The target was dolichyl-diphosphooligosaccharide--protein glycosyltransferase subunit 2 from Flavobacteriaceae: MNLLKFKDWKKKAENLFGENIEDWKFQCPSCKGVQTLKDFKEAKIKDPETKFYFSCIGRWVENKGCKWTLGGLLQIHKTEVINKDGESIPVFEFDNSTVEK

The starting antibody Fv, numbered sequentially along each chain, was: VH: DVQLQESGPSLVKPSQTLSLTCSVTGDTKTIILVSWIRKFPGNRLEYMGFVDIYGETGYNPSLKSRISITRDTSKNQYYLDLNSVTTEDTATYYCANWSLVYWGQGTLVTVSA VL: DIVLTQSPATLSVTPGNSVSLSCRASQSIENRLHWYQQKSHESPRLLIKYATYLMSGIPSRFSGSGSGTDFTLSINSVETEDFGMYFCQQVYAQPLTFGGGTKLEIK

Co-folded model of the target and the binder:
């Protein structure tokens, strides 16, 4: 299990995708689909900022992604992000397959 | 911060259904699931199961025929039902968040004739 | 089910001395082990997650080590508030399971 402080996780995302959180790319570990916060906002998903990094968009959008979410029975996540209280949350891995340097 | 609190009867007769409520207050948007855990006399802990914010459940196989964990999102309440109880179900029952950082205070349920 | 065996069952210590508590898993669980403290009439308190990560607000005299099947919780210079039950928990596979506990008591 990879435990990252929020600051370090944010810095990693910024190095890969830039400072606009809407451009951060996450990969679902089940279907391998790539999703962003922008995708969630365009789909009008409620509270998208709390969902886009741990639940597949297919829970809300037909024919896109799958029904996978972290926090279910299968704990296949590889990274947890530690918040200010020392509690952690599971996250999807970043998708860096299309990142330009 | 999140606060969890268990409520329900402290005494249940054998063969009846044990029903408990977990009330969640504070920063409820950070909840991704609620788990139920129990502590038997003699300090043995058992993870019972969970329900997530999408209604998906997972149960300990030892309980799967008797357990139901449900929720009411409008009330931020999570429910444990355990059917056909015996004296072996006497325990302190806890609800907790996904990371098991925030726990309720626990409620002792005694199963006795 | 993954069985966690904690030893010793009871550990008597004079405050100021250091102790180590053992947790052994029936199979490799990588680093997916948590440590809890539970005092009388209180809920369990998460001390250490994933074998070595000390939770915020937990005194630095607590530390965890190990991976695979053998894990240790260490307490340097035990204080009177440290007495109580200590449990390990695996989060590698369902069902999540706990060890039988170690009671830390005053000598």
């Amino acid at each position: 299990m990879n435990l990252l402080k929020f600051k370090d996780w944010k810095k990693k995302a910024e190095n890969l995708f830039g400072e606009n959180i809407e451009d951060w790319k996450f990969q679902c570990p089940s279907c391998k689909g790539v999703q962003t916060l922008k995708d969630f906002k365009e789909a009008k998903i409620k509270d998208p900022e709390t969902k886009f990094y741990f639940s597949c968009i297919g829970r809300w959008v037909e024919n896109k992604g799958c029904k996978w979410t972290l926090g279910g029975l299968l704990q296949i996540h590889k990274t947890e992000v530690i918040n200010k209280d020392g509690e952690s949350i599971p996250v999807f891995e970043f998708d860096n397959s299309t990142v330009e340097k | 911060d999140v606060q969890l609190q268990e409520s329900g009867p402290s005494l249940v007769k054998p063969s009846q259904t044990l029903s408990l409520t977990c009330s969640v207050t504070g920063d409820t948007k950070t909840i991704i699931l609620v788990s139920w855990i129990r502590k038997f006399p003699g300090n043995r802990l058992e993870y019972m199961g969970f329900v997530d914010i999408y209604g998906e459940t997972g149960y300990n196989p030892s309980l799967k025929s008797r357990i139901s964990i449900t929720r009411d999102t409008s009330k931020n309440q999570y429910y444990l039902d355990l059917n056909s109880v015996t004296t072996e179900d006497t325990a302190t029952y806890y609800c907790a968040n996904w990371s098991l950082v925030y726990w309720g205070q626990g409620t002792l349920v005694t199963v006795s004739a | 089910d993954i069985v966690l065996t904690q030893s010793p069952a009871t550990l008597s210590v004079t405050p100021g001395n250091s102790v180590s508590l053992s947790c052994r898993a029936s199979q490799s669980i990588e680093n997916r082990l948590h440590w809890y403290q539970q005092k009388s009439h209180e809920s369990p308190r998460l001390l250490i997650k994933y074998a070595t990560y000390l939770m915020s607000g937990i005194p630095s005299r607590f530390s965890g080590s190990g991976s695979g099947t053998d894990f240790t919780l260490s307490i340097n210079s035990v204080e009177t508030e440290d007495f109580g039950m200590y449990f390990c928990q695996q989060v590698y596979a369902q069902p999540l399971t706990f060890g039988g506990g170690t009671k830390l008591e005053i000598k």

All structures here were modelled, so every effect on binding is a prediction rather than a measurement.

## Round 1: VH 98, VL 53

With VH Trp98 to Tyr and VL Tyr53 to Phe, the design was predicted to bind better than the start. In CDR-H3, Tyr98 kept the tryptophan's contacts with target Gly71, Glu80 and Pro90 and added hydrogen bonds to His77 and Glu80, a plausible source of the gain. In CDR-L2, either ring lay against the target's hydrophobic Leu3 and Ile82. This design became the reference.

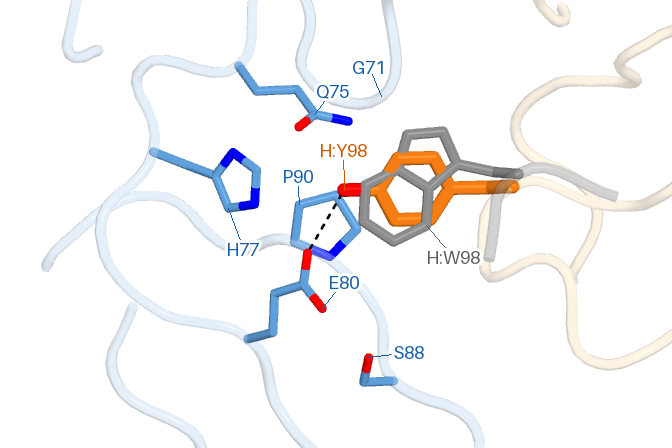
VH Trp98 to Tyr near target His77, Glu80 and Pro90, with the old side chain gray, the new one orange and target residues blue. These views use one predicted model apiece and draw its polar contacts as dashes; some don't hold up in repeat predictions, and the text doesn't count them.

## Round 2: VH 33 and 54, VL 53

VH Leu33 to Ser, VH Tyr54 to Phe and VL Phe53 to Tyr were together predicted to be neutral. Ser33 gave up a contact with target Gly71. Phe54, in CDR-H2, lost the hydrogen bond to target Ser55 but stayed against Arg59, Trp60 and Thr69, while VL 53 kept its partners. The lost interactions seemed dispensable, and the reference stood.

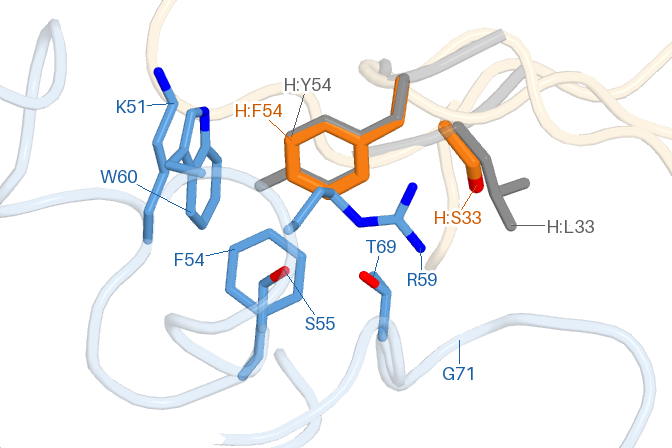
VH Tyr54 to Phe and Leu33 to Ser, with target Ser55, Arg59, Trp60, Thr69 and Gly71.

## Round 3: VH 33, VL 50

Given VH Leu33 to Tyr and VL Tyr50 to Val, the binder was expected to bind far worse, and no reliable complex emerged. VL Tyr50 had covered target Met1 and Leu3 and hydrogen-bonded to Glu80; valine has neither that reach nor a hydroxyl. A bulkier VH 33 may also have crowded target Gly71. Neither mutation was kept.

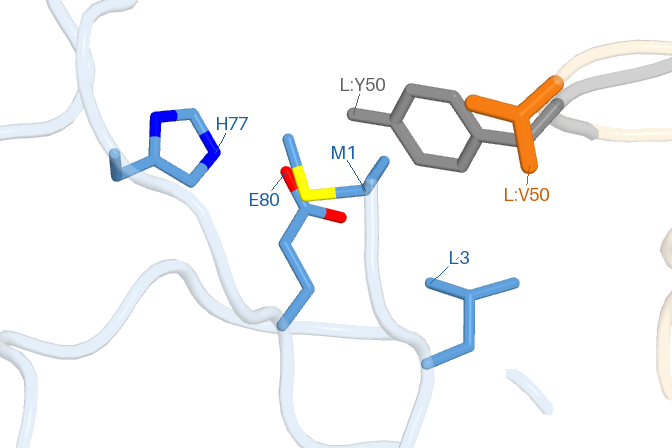
VL Tyr50 to Val, overlaid on the earlier pose beside target Met1, Leu3 and Glu80.

## Round 4: VH 98, VL 50

Following VH Tyr98 to His and VL Tyr50 to Arg, predicted binding fell sharply, and the binder's placement was uncertain. Both tyrosines had hydrogen-bonded to target Glu80. Arginine might seem a natural partner for that carboxylate, but this pair apparently could not replace the two phenolic rings and was dropped.

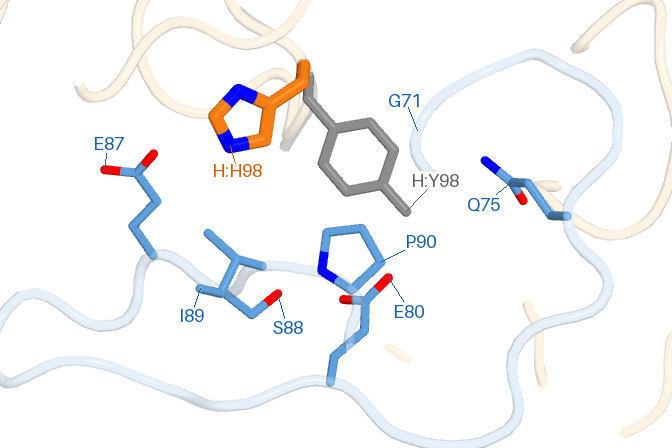
VH Tyr98 to His, overlaid on the earlier pose near target Gly71, Glu80 and Pro90.

## Round 5: VH 52, 98 and 99

VH Asp52 to Phe, Tyr98 to Glu and Ser99 to Phe gave a likely far poorer binder, without a trustworthy pose. Glu98 would bring negative charge toward target Glu80. The phenylalanines replaced small residues that had only grazed target Thr69, Glu87 and Ser88, and may not have fitted. The reference stayed.

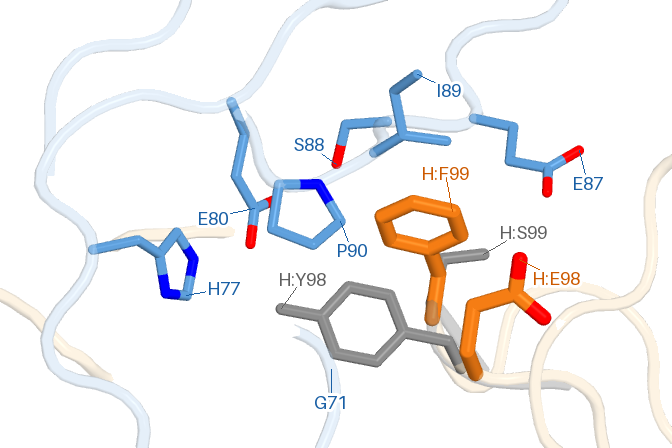
VH Tyr98 to Glu and Ser99 to Phe, overlaid on the earlier pose near target Glu80, Glu87 and Ser88.

## Round 6: VH 98 and 102, VL 53

The form with VH Tyr98 to Trp, VH Tyr102 to Phe and VL Phe53 to Ile performed far worse in prediction, could not be placed reliably and was discarded. Trp98 had been accommodated at the start, so its return alone seemed an insufficient explanation. Losing the VL ring over target Leu3 and Ile82, or the VH 102 hydroxyl near Glu87, may have contributed.

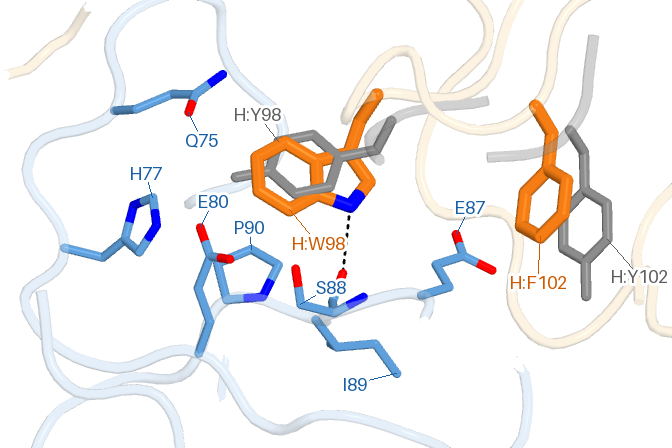
VH Tyr98 to Trp and Tyr102 to Phe, with target His77, Glu80, Glu87 and Pro90.

## Round 7: VH 53, 54 and 102

VH Ile53 to Leu, Tyr54 to His and Tyr102 to Trp were predicted to be strongly beneficial. Ile53 had just brushed target Phe54, whereas leucine settled against it and Lys51. His54, whose ring nitrogens can donate or accept hydrogen bonds, bonded to target Thr69 as well as Ser55 while remaining against Arg59 and Trp60. Trp102 added a hydrogen bond to target Glu87.

Elsewhere, the VH Lys29 backbone bonded to target Thr50, VH Ile32 reached Ile89 and VH Ser99 met Ser88, although VH Leu33 left Gly71. No single mutation could be credited, and all three entered the reference.

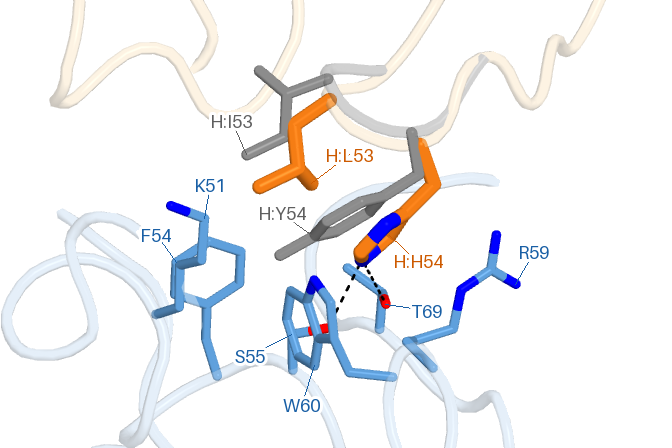
VH Tyr54 to His and Ile53 to Leu, with target Lys51, Phe54, Ser55, Arg59, Trp60 and Thr69.

## Round 8: VH 102, VL 55

With VH Trp102 to Tyr and VL Met55 to Leu, the binder was expected to bind better. The local contacts did not explain this: Tyr102 lost the hydrogen bond to target Glu87, and Leu55 only skimmed Gly86 where methionine had touched both it and Ile82. VH Glu56 did gain a contact with the oppositely charged target Arg59. Both mutations were carried forward.

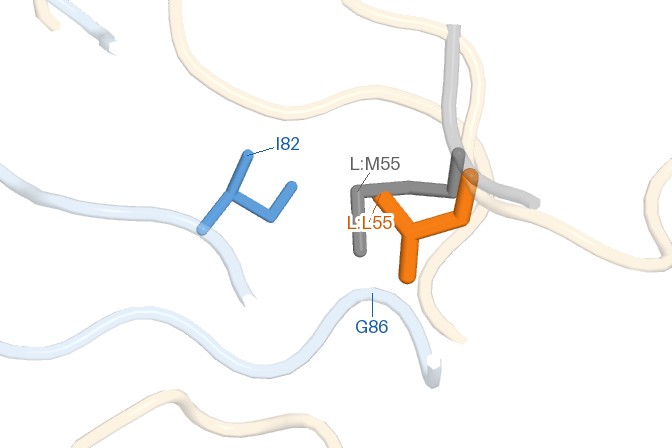
VL Met55 to Leu beside target Ile82 and Gly86.

## Round 9: VH 54, VL 32 and 53

After VH His54 to Tyr, VL Arg32 to Val and VL Phe53 to Tyr, modelled binding was greatly reduced. Tyr54 lacked the bond to target Thr69, and VH Lys29, Leu53 and Glu56 also lost contacts. In CDR-L1, Arg32 had touched target Met1 and hydrogen-bonded to the His77 backbone; short, apolar valine did neither. VL Tyr53 lost contact with target Lys5. The reference was retained.

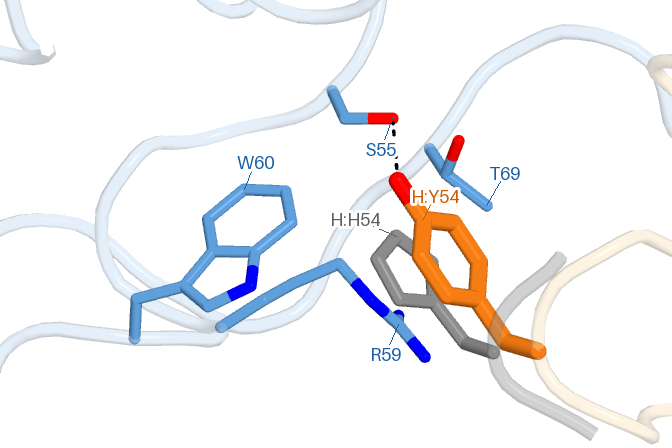
VH His54 to Tyr among target Ser55, Arg59, Trp60 and Thr69.

## Round 10: VH 50, VL 53

VH Phe50 to Gln with VL Phe53 to Leu made a likely far weaker binder. Gln50 held target Leu73 but lost Gly72, and VL Leu53 held Leu3 and Ile82 but lost Lys5. Flat rings probably covered these surfaces better. VH Lys29 and Ile32 shed contacts too, and despite a new one between VL Ser56 and target Asp85, the pair was dropped.

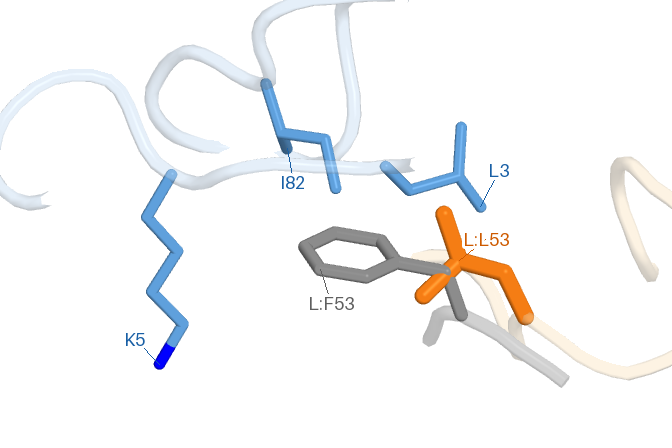
VL Phe53 to Leu beside target Leu3, Lys5 and Ile82.

## Round 11: VH 32 and 98, VL 32

The variant with VH Ile32 to Lys, VH Tyr98 to Ser and VL Arg32 to Ser fared far worse in prediction, with no dependable pose. Lysine would put a charge against the apolar target Phe54, Ile89 and Pro90, and the serines were probably too short to reach His77 or Glu80. None was kept.

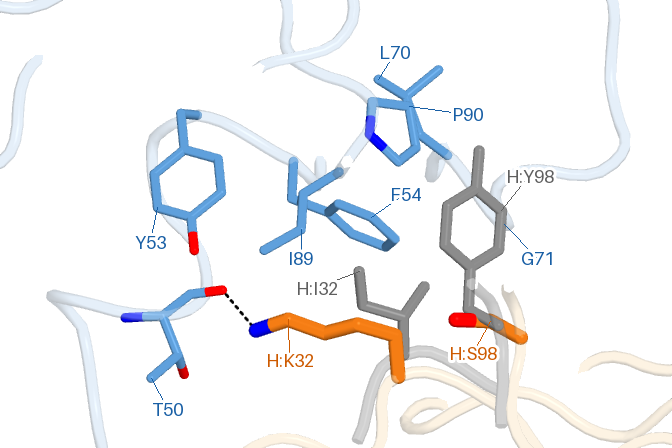
VH Tyr98 to Ser and Ile32 to Lys, with target Phe54, Gly71, Ile89 and Pro90.

## Round 12: VH 58, VL 32

VH Gly58 to Ser and VL Arg32 to His were predicted to be detrimental. Ser58 lost a marginal contact with target Leu73. His32 only grazed target Met1 and missed the His77 backbone, suggesting that arginine's length mattered. The VH Lys29 bond to target Thr50 and the VH Glu56 contact with Arg59 also went, and the reference held.

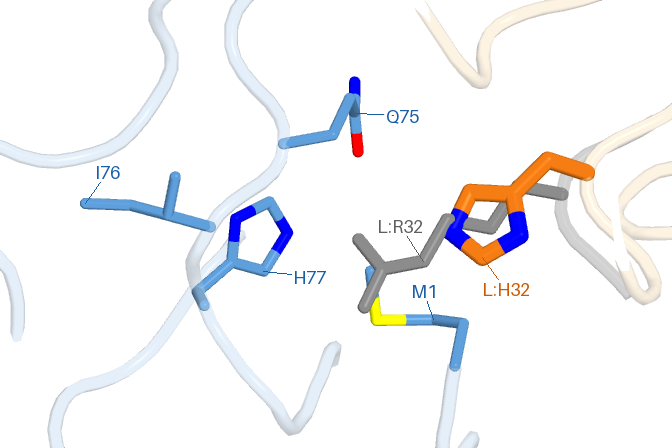
VL Arg32 to His near target Met1, Gln75 and His77.

## Round 13: VH 57, VL 53

With VH Thr57 to Leu and VL Phe53 to Val, the binder was expected to bind far worse. Thr57 had only a slight contact with target Leu73 to lose. Valine kept target Leu3 but fell short of Lys5 and Ile82, the likelier cost, though the VH Lys29 bond to Thr50 disappeared too. Both were discarded.

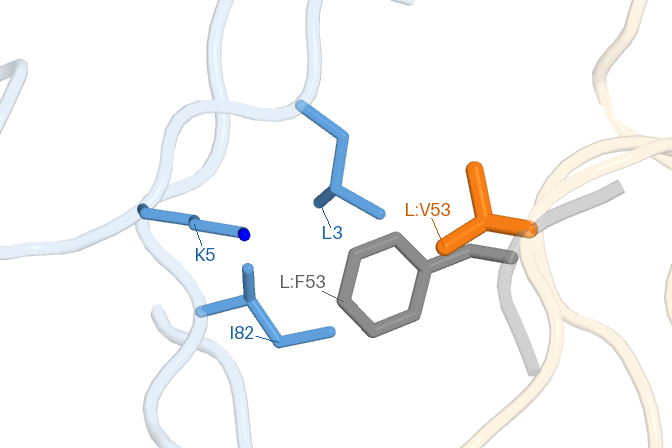
VL Phe53 to Val beside target Leu3, Lys5 and Ile82.

## Round 14: VL 92 and 94

Following VL Tyr92 to Asn and Gln94 to Tyr, predicted binding was essentially unaltered. These CDR-L3 positions seemed tolerant: either residue at 92 just brushed target Gln75, and Tyr94 kept Leu73 while losing the bond to the Gly72 backbone. VH Tyr98 gained target Ser88, but both it and VL Arg32 lost their bonds to His77, so those bonds were apparently not indispensable. The reference remained.

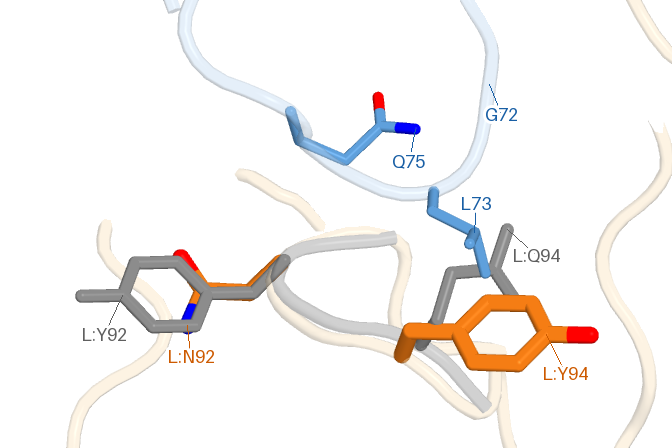
VL Gln94 to Tyr and Tyr92 to Asn, with target Gly72, Leu73 and Gln75.

## Round 15: VH 29 and 98, VL 32

VH Lys29 to Thr, VH Tyr98 to Phe and VL Arg32 to Lys gave a likely far poorer binder. Thr29 lost the salt bridge to target Glu49, the contact with Asp47 and the backbone bond to Thr50. Phe98, lacking the hydroxyl, retained only target Pro90, and VL Lys32 left Met1 and His77 to graze Gln75. A salt bridge from VL Lys49 to target Glu80 evidently did not compensate, and the variant was dropped.

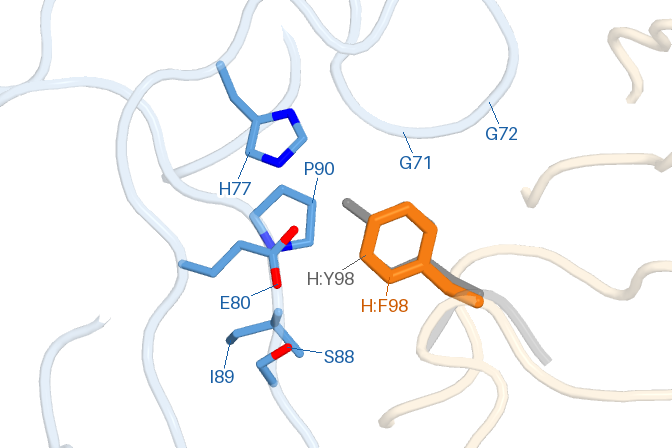
VH Tyr98 to Phe near target Gly71, His77, Glu80 and Pro90.

## Round 16: VH 53, VL 53

The form with VH Leu53 to Ile and VL Phe53 to Tyr was predicted to perform on a par with the reference, which stayed. Isoleucine now reached both target Lys51 and Phe54, hinting that leucine had not driven the round 7 gain. VL Tyr53 kept target Leu3 and Ile82; losing Lys5, like VH Ile32 losing Ile89, appeared to cost little.

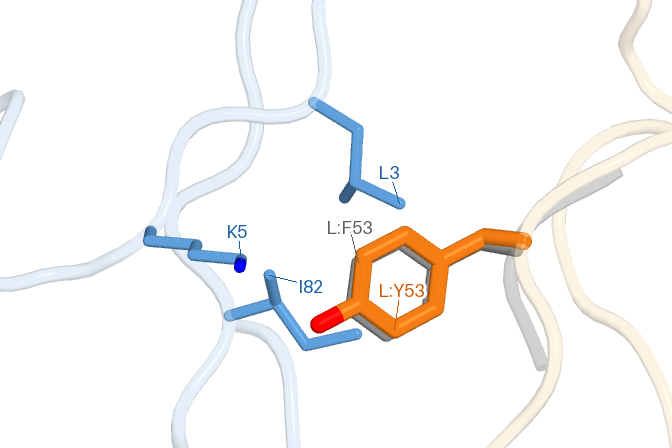
VL Phe53 to Tyr beside target Leu3, Lys5 and Ile82.

## What the predictions favored

The best design came from round 8 and was predicted to bind far better than the start, with a confidently modelled interface. It carried new residues at VH Leu53, His54 and Tyr98 and at VL Phe53 and Leu55.

Its sequence was: VH: DVQLQESGPSLVKPSQTLSLTCSVTGDTKTIILVSWIRKFPGNRLEYMGFVDLHGETGYNPSLKSRISITRDTSKNQYYLDLNSVTTEDTATYYCANYSLVYWGQGTLVTVSA VL: DIVLTQSPATLSVTPGNSVSLSCRASQSIENRLHWYQQKSHESPRLLIKYATFLLSGIPSRFSGSGSGTDFTLSINSVETEDFGMYFCQQVYAQPLTFGGGTKLEIK

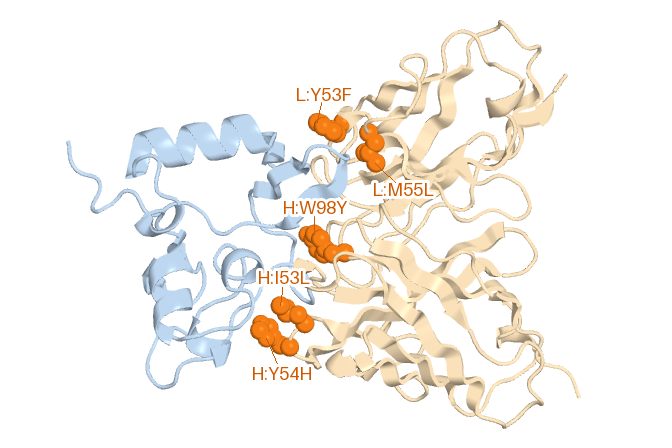
The final complex, with the target pale blue, the binder pale orange and side chains differing from the start as orange spheres.

Mutations always came in groups, so individual preferences remained inferences. The predictions favored tyrosines at VH 98 and VL 50, combining ring packing with hydrogen bonds to target Glu80, and histidine at VH 54, bridging Ser55 and Thr69. They favored Phe or Tyr at VL 53 over target Leu3 and Ile82, and hydrophobic side chains at VH 32, 50 and 53 against the target surface formed by Phe54, Leu73, Ile89 and Pro90. Long basic residues suited VL 32, where arginine reached target Met1 and His77 but lysine did not, and VH 29, where lysine paired with Glu49.

The changes to avoid were aliphatic residues at VL 53, loss of either tyrosine at target Glu80, shorter replacements for VL Arg32, and charge facing the apolar patch. VL 92 and 94 appeared to leave more freedom.